# Tuning a minibinder against a peptidase S1 domain-containing protein

The target was a peptidase S1 domain-containing protein.

Target sequence: MDPEEVTITENNLDNRPVVEVFGRQIDLSSILSKLETVLSKNPQIEEVRFIAGTIFKIDANLEQEVWRGRNVVVHAKEVIVCQPVHWNVSGKDRLHTYEQTAGTATDGNGLNGKDGYAGESGGNVLITARKIKCSDNLTITSNGGNGSNGQDGGNGVAGKDGTERRKDTQ

Starting binder: MAIVKFNMEFSFILRYRDEDGKPRSREVSPEEANRIIMAILDGELVDYDIKENIPKPPKKGSSTTIKASELLIEFED

This is the structural model for those sequences.
Amino acid sequence: MDPEEVTITENNLDNRPVVEVFGRQIDLSSILSKLETVLSKNPQIEEVRFIAGTIFKIDANLEQEVWRGRNVVVHAKEVIVCQPVHWNVSGKDRLHTYEQTAGTATDGNGLNGKDGYAGESGGNVLITARKIKCSDNLTITSNGGNGSNGQDGGNGVAGKDGTERRKDTQ
Amino acid sequence: MAIVKFNMEFSFILRYRDEDGKPRSREVSPEEANRIIMAILDGELVDYDIKENIPKPPKKGSSTTIKASELLIEFED
């Protein structure tokens, strides 16, 4: 095997689609653009695995949308964080919007609005190595994404005597 | 030996084939997983792999930005 060769392979681990990056030495910066292209074309990929026979150099940020909510796994004998680096795998925000309020019930009262949808869970990071150098240089962010707004409640109709219902809004 | 893990609920599953060629798996400790991964990288183990069972974190967990050094777990060689 050419010691400079790095391969990027799509695979399934128990029906979870992943990308595996194999090399003797892997410098993240040298393959990041190609890797991000693969991920953008394959949004179903749940996890990226880096498998380095000797050294994995963490020398680039993970900051593009394709990383959000994804797992990152590293297997290497040595990992070195060459400079200050930020890896962001926070979950994606939910971009749903109700365009209409809730309707009116047959009794004339407004219906309660539906709840918003939850945001995506943040991704995970796992680095396994014999030695990890300069770990202070790596900052990891993984937050859950924001949920979407709920539907506004429906309007009631006026004119019925003896019915006093209050709509909760919020 | 060292591990950085963001989610402390990780489990490691060793996968292999038994003497009859039947697929088998068992959970291993993080320290054992690290030793096995290093042996696989050295070419000392063939037809073994380690699968990480990575549970989804809670969607409403705390906002977390943290240095990898604060997540570092080290083992004796």

All structures and effects on binding here are a prediction model's educated guesses, not measurements.

## Step 1: P57L and S62T

In the starting binder, our first reference, loop residue Pro57 rested against the target's Ser121, while Ser62 had no lasting partner. Our calculations indicated that P57L with S62T favored complex formation, and this variant became the reference.

Leu57 formed a backbone hydrogen bond to target Ser121 and lay against Gly122 and Asn124, while Thr62 only grazed target Asn143. Removing the rigid proline may have let the loop settle better, though neither change was tested alone.

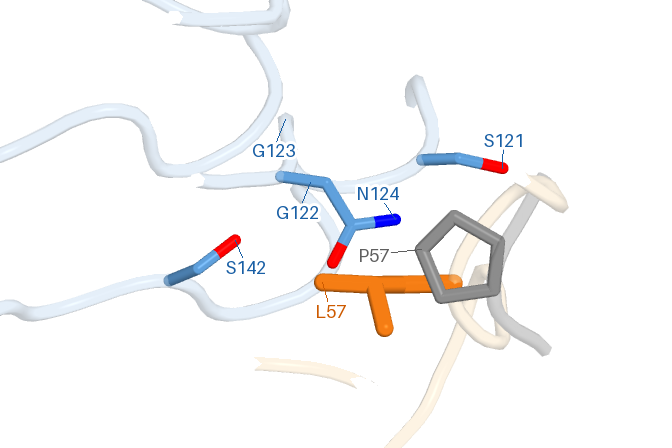
P57L beside target Ser121, Gly122 and Asn124, with the old side chain gray, the new one orange and target residues blue. Only one of the repeated predictions is pictured each time, with dashes for its possible hydrogen bonds; the text goes by what most predictions agree on, which may be fewer bonds.

## Step 2: I54H, T65Q and A68Y

The binder's Ile54 touched target Asn71 and Asn124, its Thr65 hydrogen-bonded to Thr141, and its Ala68 paired backbones with Leu138. Predicted binding after I54H, T65Q and A68Y was sharply reduced, so the reference stood.

His54 gained a hydrogen bond to target Glu47, and Gln65 traded its bond for contact with target Thr139. Tyr68 spread across target Ile127, Ile132 and Ser135, but the binder's Ser69 lost its backbone bond to Ser135. The large ring may have displaced its own loop.

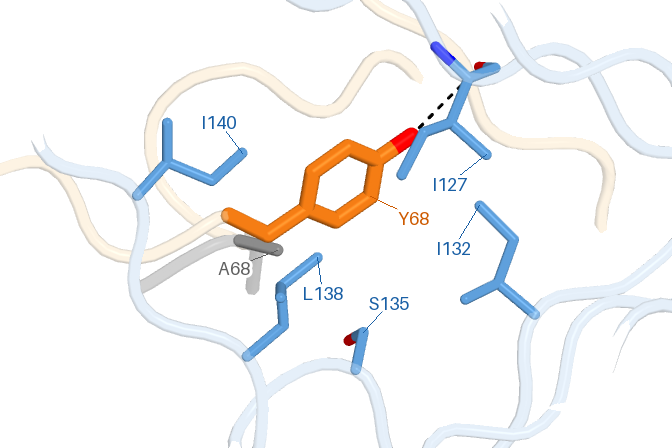
A68Y among target Ile127, Ile132, Ser135 and Leu138.

## Step 3: N7L, F10L and T62K

In the binder's loops, Phe10 covered target Asn124, Val125 and Leu126, while Asn7 and Thr62 brushed target Asn124 and Asn143, respectively. In the N7L, F10L and T62K variant, predicted recognition of the target about equaled that of the reference, which was kept.

Leu10 retained only target Leu126, Leu7 settled against target Asn124, and Lys62 stayed peripheral. One leucine may have made up for what the other gave away.

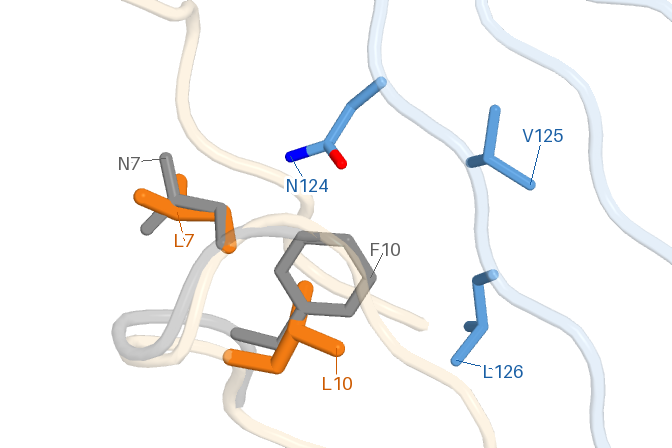
F10L and N7L beside target Asn124, Val125 and Leu126.

## Step 4: E52Q and L72F

Glu52, on a binder strand, formed a salt bridge with target Arg49, hydrogen-bonded to His75 and touched Leu126. The binder's Leu72 leaned on target Ile132. After E52Q and L72F, the computed affinity was far lower, and both were dropped.

Gln52 still hydrogen-bonded to Arg49, but the salt bridge and the His75 bond were gone. Phe72 kept the Ile132 contact. Glutamine has nearly glutamate's shape without its charge, so the missing charge is the likelier cause.

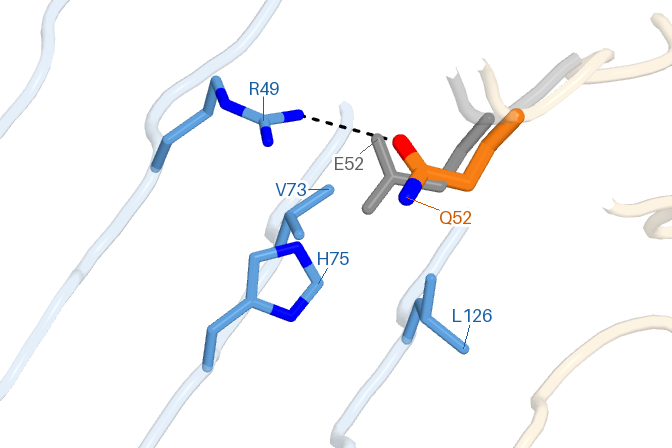
E52Q with target Arg49, Val73, His75 and Leu126.

## Step 5: N7L and L72V

Binder Asn7 skimmed target Asn124, and binder Leu72 sat against target Ile132. Our calculations indicated that N7L with L72V was roughly neutral toward complex formation, leaving the reference in place.

This time Leu7 found no stable partner, and the shorter Val72 left Ile132, just reaching target Ser135. The contact between Leu72 and Ile132 therefore looked dispensable.

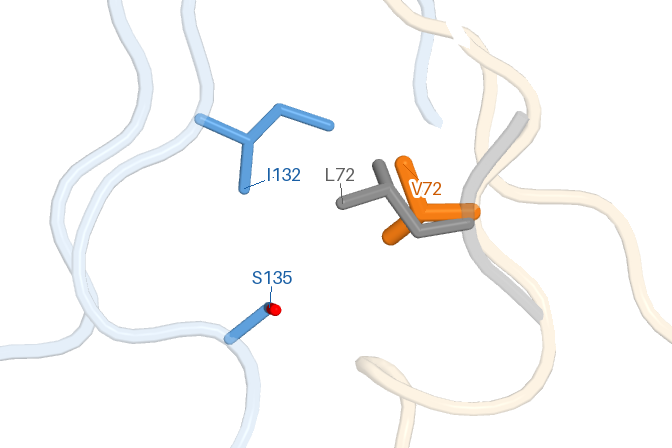
L72V near target Ile132 and Ser135.

## Step 6: A2L, E52Y and T65S

Binder Ala2 paired backbones with target Ala129 and touched Ile132. Glu52 held target Arg49 and His75, and Thr65 bonded to target Thr141. Modelled binding after A2L, E52Y and T65S was greatly reduced, and none was kept.

Tyr52 hydrogen-bonded to target Glu47 and Arg49 but could not form a salt bridge. Leu2 paired with target Ile127 instead, and the binder's Met1 lost its backbone bond to target Arg130, suggesting that the first strand had slipped. Either disruption could explain the drop. Ser65 preserved the Thr141 bond.

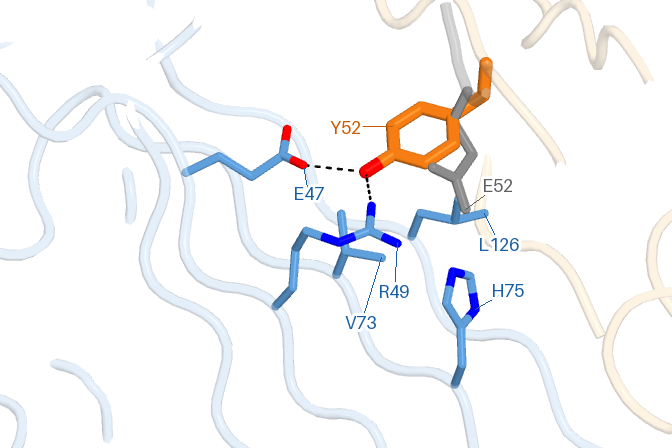
E52Y with target Glu47, Arg49, Val73, His75 and Leu126.

## Step 7: V4M and I54N

Val4, in the binder's first strand, met target Ile127 through backbone pairing and packing, while Ile54 lay on target Asn71 and Asn124. In the V4M and I54N variant, predicted recognition was poorer than in the reference, which stayed.

Met4 reproduced valine's contacts, and Asn54 exchanged its packing for a hydrogen bond to Asn124. The binder's helix residues Asn34 and Met38 also came away from target Thr128. As in step 2, a polar group may have been a poor substitute for isoleucine, though methionine's length could also have mattered.

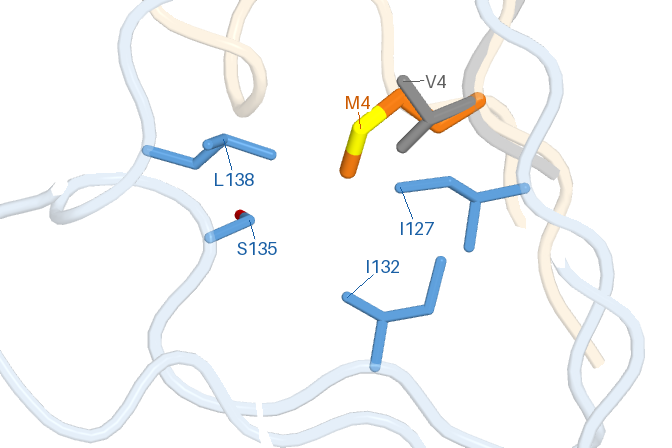
V4M near target Ile127, Ile132, Ser135 and Leu138.

## Step 8: T64V and A68P

The binder's Thr64 and Ala68 paired backbones with target Ser142 and Leu138, respectively. Our calculations indicated that T64V with A68P strongly disfavored complex formation, and the pair was discarded.

Val64 kept threonine's backbone bonds. Pro68 still touched Leu138 but no longer bonded to it, and binder Ser69 again lost its backbone bond to target Ser135. Proline has no amide hydrogen to donate, which makes it the probable culprit.

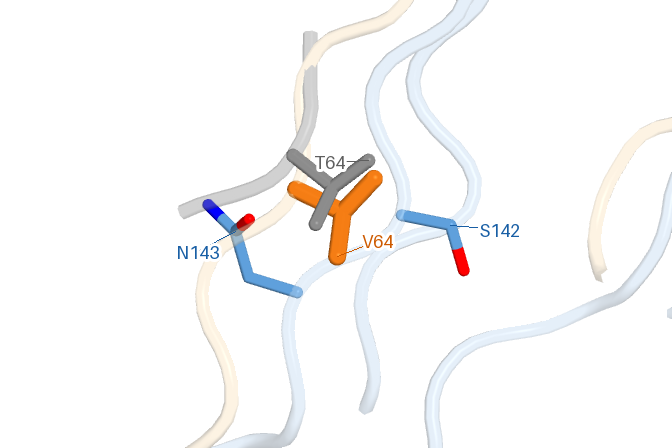
T64V beside target Ser142 and Asn143.

## Step 9: I3M, K5R and I66V

On the binder's strands, Ile3 touched target Thr128, Lys5 grazed target Val125 and Leu126, and Ile66 paired backbones with target Ile140. Predicted recognition in the I3M, K5R and I66V variant improved over the reference, and all three were carried forward.

Met3 shifted onto Leu126, while Arg5 and Val66 behaved like their predecessors. Binder Leu41 also gained contact with target His75. Flexible methionine may have suited the hydrophobic Leu126, but the credit cannot be assigned to one change.

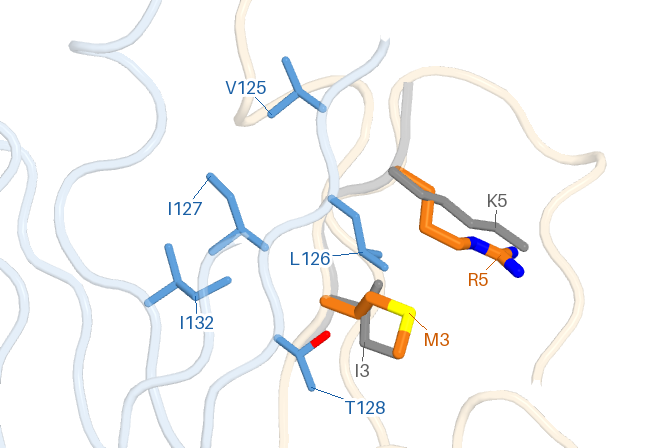
I3M and K5R along target Val125, Leu126, Ile127 and Thr128.

## Step 10: R15D and L57Y

Binder Arg15 formed a salt bridge with target Asp14. Leu57 by now made backbone bonds to target Ser121 and Gly122 and touched Ser142. Binding after R15D and L57Y was predicted to be essentially unchanged, so the step 9 reference remained.

Asp15 faced a like charge, and Tyr57 only skimmed Ser121. These apparent losses may have involved minor contacts, or been offset by gains such as a backbone bond from binder Ile50 to target Arg49.

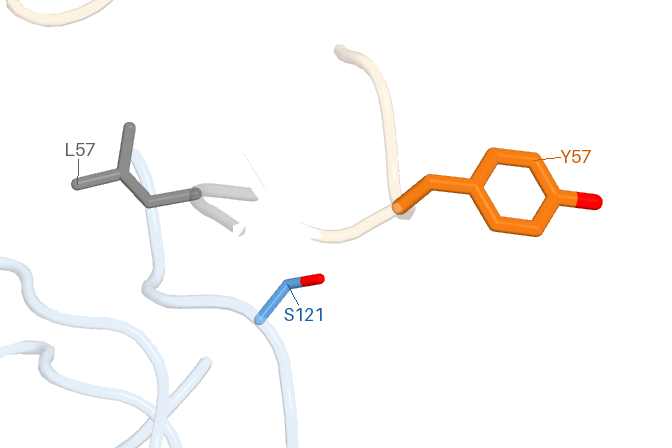
L57Y near target Ser121, with the old binder overlaid on the new pose.

## Step 11: M1E and V4Y

The binder's Met1 and Val4 paired backbones with target Arg130 and Ile127, respectively. In the M1E and V4Y variant, computed recognition was far poorer than in the reference, and neither change was retained.

Both pairings survived. Glu1 lay against Arg130, and Tyr4 reached target Val125 and Ile140 as well as Ile127. The contacts do not explain the loss, although the ring may have been too bulky for this site.

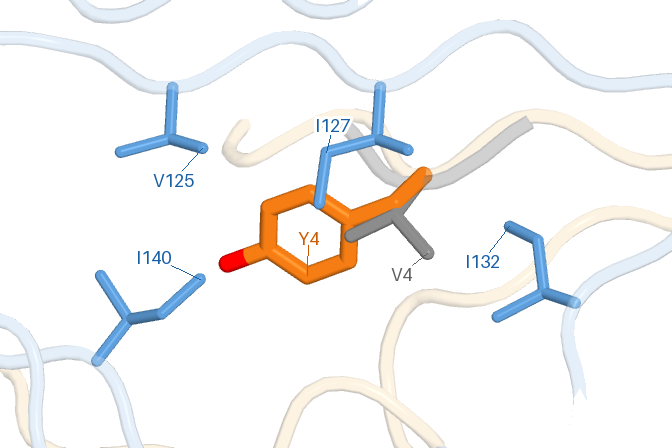
V4Y among target Val125, Ile127, Ile132 and Ile140.

## Step 12: F6Y, R15Q and I37H

Binder Phe6 nestled against target Val125, Ile140 and Ser142. Arg15 paired with target Asp14, and helix residue Ile37 touched target His75 and Thr128. After F6Y, R15Q and I37H, the expected affinity was lower, and the reference held.

Tyr6 bonded to the Ser142 backbone but stopped packing against Val125, and Gln15 lost touch with the target. His37 hydrogen-bonded to His75 while the helix lost its packing against Thr128. Polar groups at binder positions 6 and 37 may have cost more in packing than their bonds repaid.

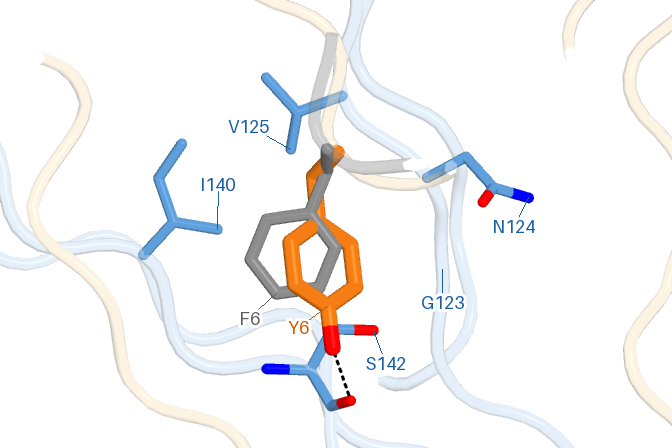
F6Y with target Val125, Ile140 and Ser142.

## Step 13: E52W and T65Y

Binder Glu52 engaged target Arg49 and His75, and binder Thr65 bonded to target Thr141. Our calculations indicated that E52W with T65Y strongly disfavored complex formation, so both were set aside.

Trp52 covered target Glu47, Asn71, Val73, Asn124 and Leu126, and Tyr65 moved onto target His86 and Thr139. Broad aromatic contact apparently could not replace the lost polar interactions.

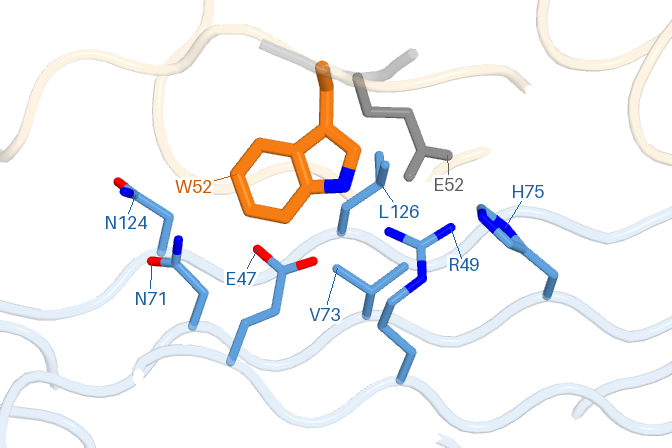
E52W with target Glu47, Arg49, Asn71, Val73, His75, Asn124 and Leu126.

## Step 14: V4L, I37L and E52Y

Binder Val4 sat on target Ile127, Ile37 on target His75 and Thr128, and Glu52 opposite target Arg49. Predicted binding after V4L, I37L and E52Y was reduced, and the reference was unchanged.

Both leucines kept their predecessors' contacts. Tyr52 again bonded to target Glu47 and Arg49 while giving up the salt bridge and the His75 bond. Every replacement of Glu52 had shared those losses, making them a likely cause.

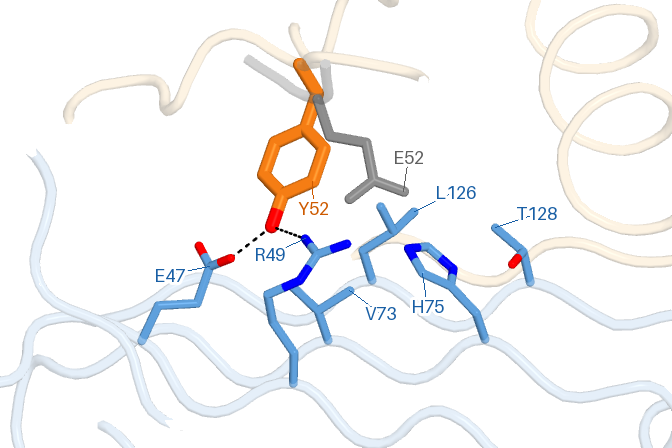
E52Y near target Glu47, Arg49, Val73, His75 and Leu126.

## Step 15: A2V and M38Q

Binder Ala2 touched target Ile132, and helix residue Met38 spanned target Ala76, Thr128, Ala129 and Arg130. In the A2V and M38Q variant, modelled recognition roughly matched that of the reference, so neither was adopted.

Val2 kept its backbone bond to Ala129 and added packing there and on target Lys131. Gln38 bonded to the Ala76 backbone but left Thr128. Lost backbone bonds at binder Met1 and Phe6 may have cancelled any gain.

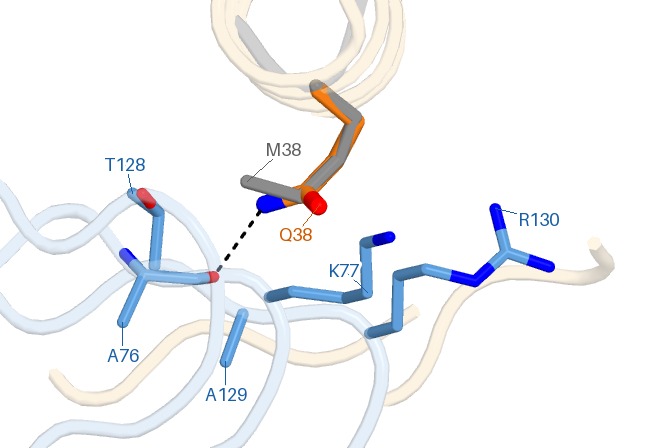
M38Q with target Ala76, Lys77, Thr128, Ala129 and Arg130.

## Step 16: F6L and T64I

Binder Phe6 lay against target Val125, Ile140 and Ser142, while Thr64 made backbone bonds to target Ser142 and Asn143. After F6L and T64I, the predicted affinity was higher, and the variant became the reference.

Leu6 touched target Asn124 and Ile140 and stayed paired with the Val125 backbone. Ile64 kept threonine's bonds, and nearby Thr62 gained a backbone bond to target Gly144. A smaller hydrophobic residue at position 6 and a strand-favoring isoleucine at 64 may together have let the pairing extend.

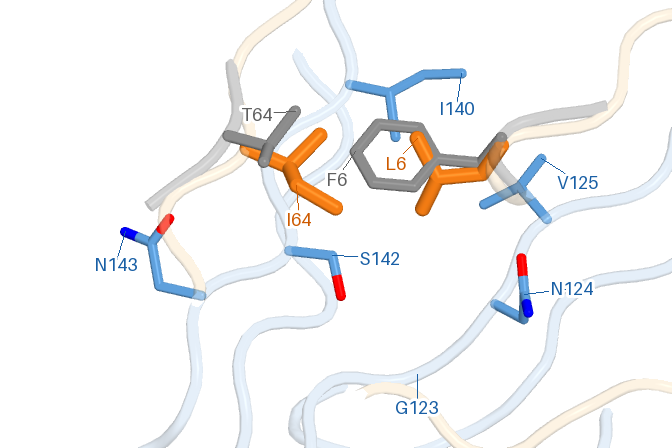
F6L and T64I with target Asn124, Val125, Ile140, Ser142 and Asn143.

## What this target wants from a binder

The best design came from step 16 and carried I3M, K5R, F6L, P57L, S62T, T64I and I66V. It was predicted to bind far better than the start, with a confidently modelled interface.

Final binder: MAMVRLNMEFSFILRYRDEDGKPRSREVSPEEANRIIMAILDGELVDYDIKENIPKLPKKGTSITVKASELLIEFED

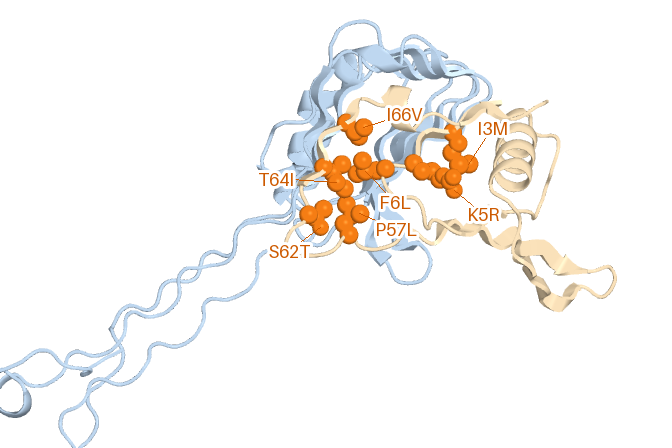
The final complex, with the target pale blue, the binder pale orange and side chains that differ from the start as orange spheres.

Because changes always came in groups, the preferences at single positions are inferences. Above all, the predictions favored backbone pairing along two stretches of the target. Binder positions 1, 2, 4 and 6 followed target Val125 to Arg130, and positions 62, 64, 66, 68 and 69 followed target Ser135 to Gly144. The preferred binder side chains there were mostly modest in size and nonpolar: Met3, Val4, Leu6, Ile64, Val66 and Ala68, with Thr65 supplying a hydrogen bond to target Thr141.

Elsewhere, the predictions favored glutamate at binder position 52, facing target Arg49 and His75. They also favored isoleucine at 37 against target His75 and Thr128, isoleucine at 54 against target Asn124, and something more flexible than proline at 57. The salt bridge from binder Arg15 and the packing of binder Leu72 appeared optional.

The predictions argued against removing the charge at binder position 52, enlarging position 4, placing proline or a large ring at 68, and adding polar groups at 6, 37 or 54. Extra contact from a bulky side chain did not appear to make up for breaking backbone pairing or the salt bridge to target Arg49.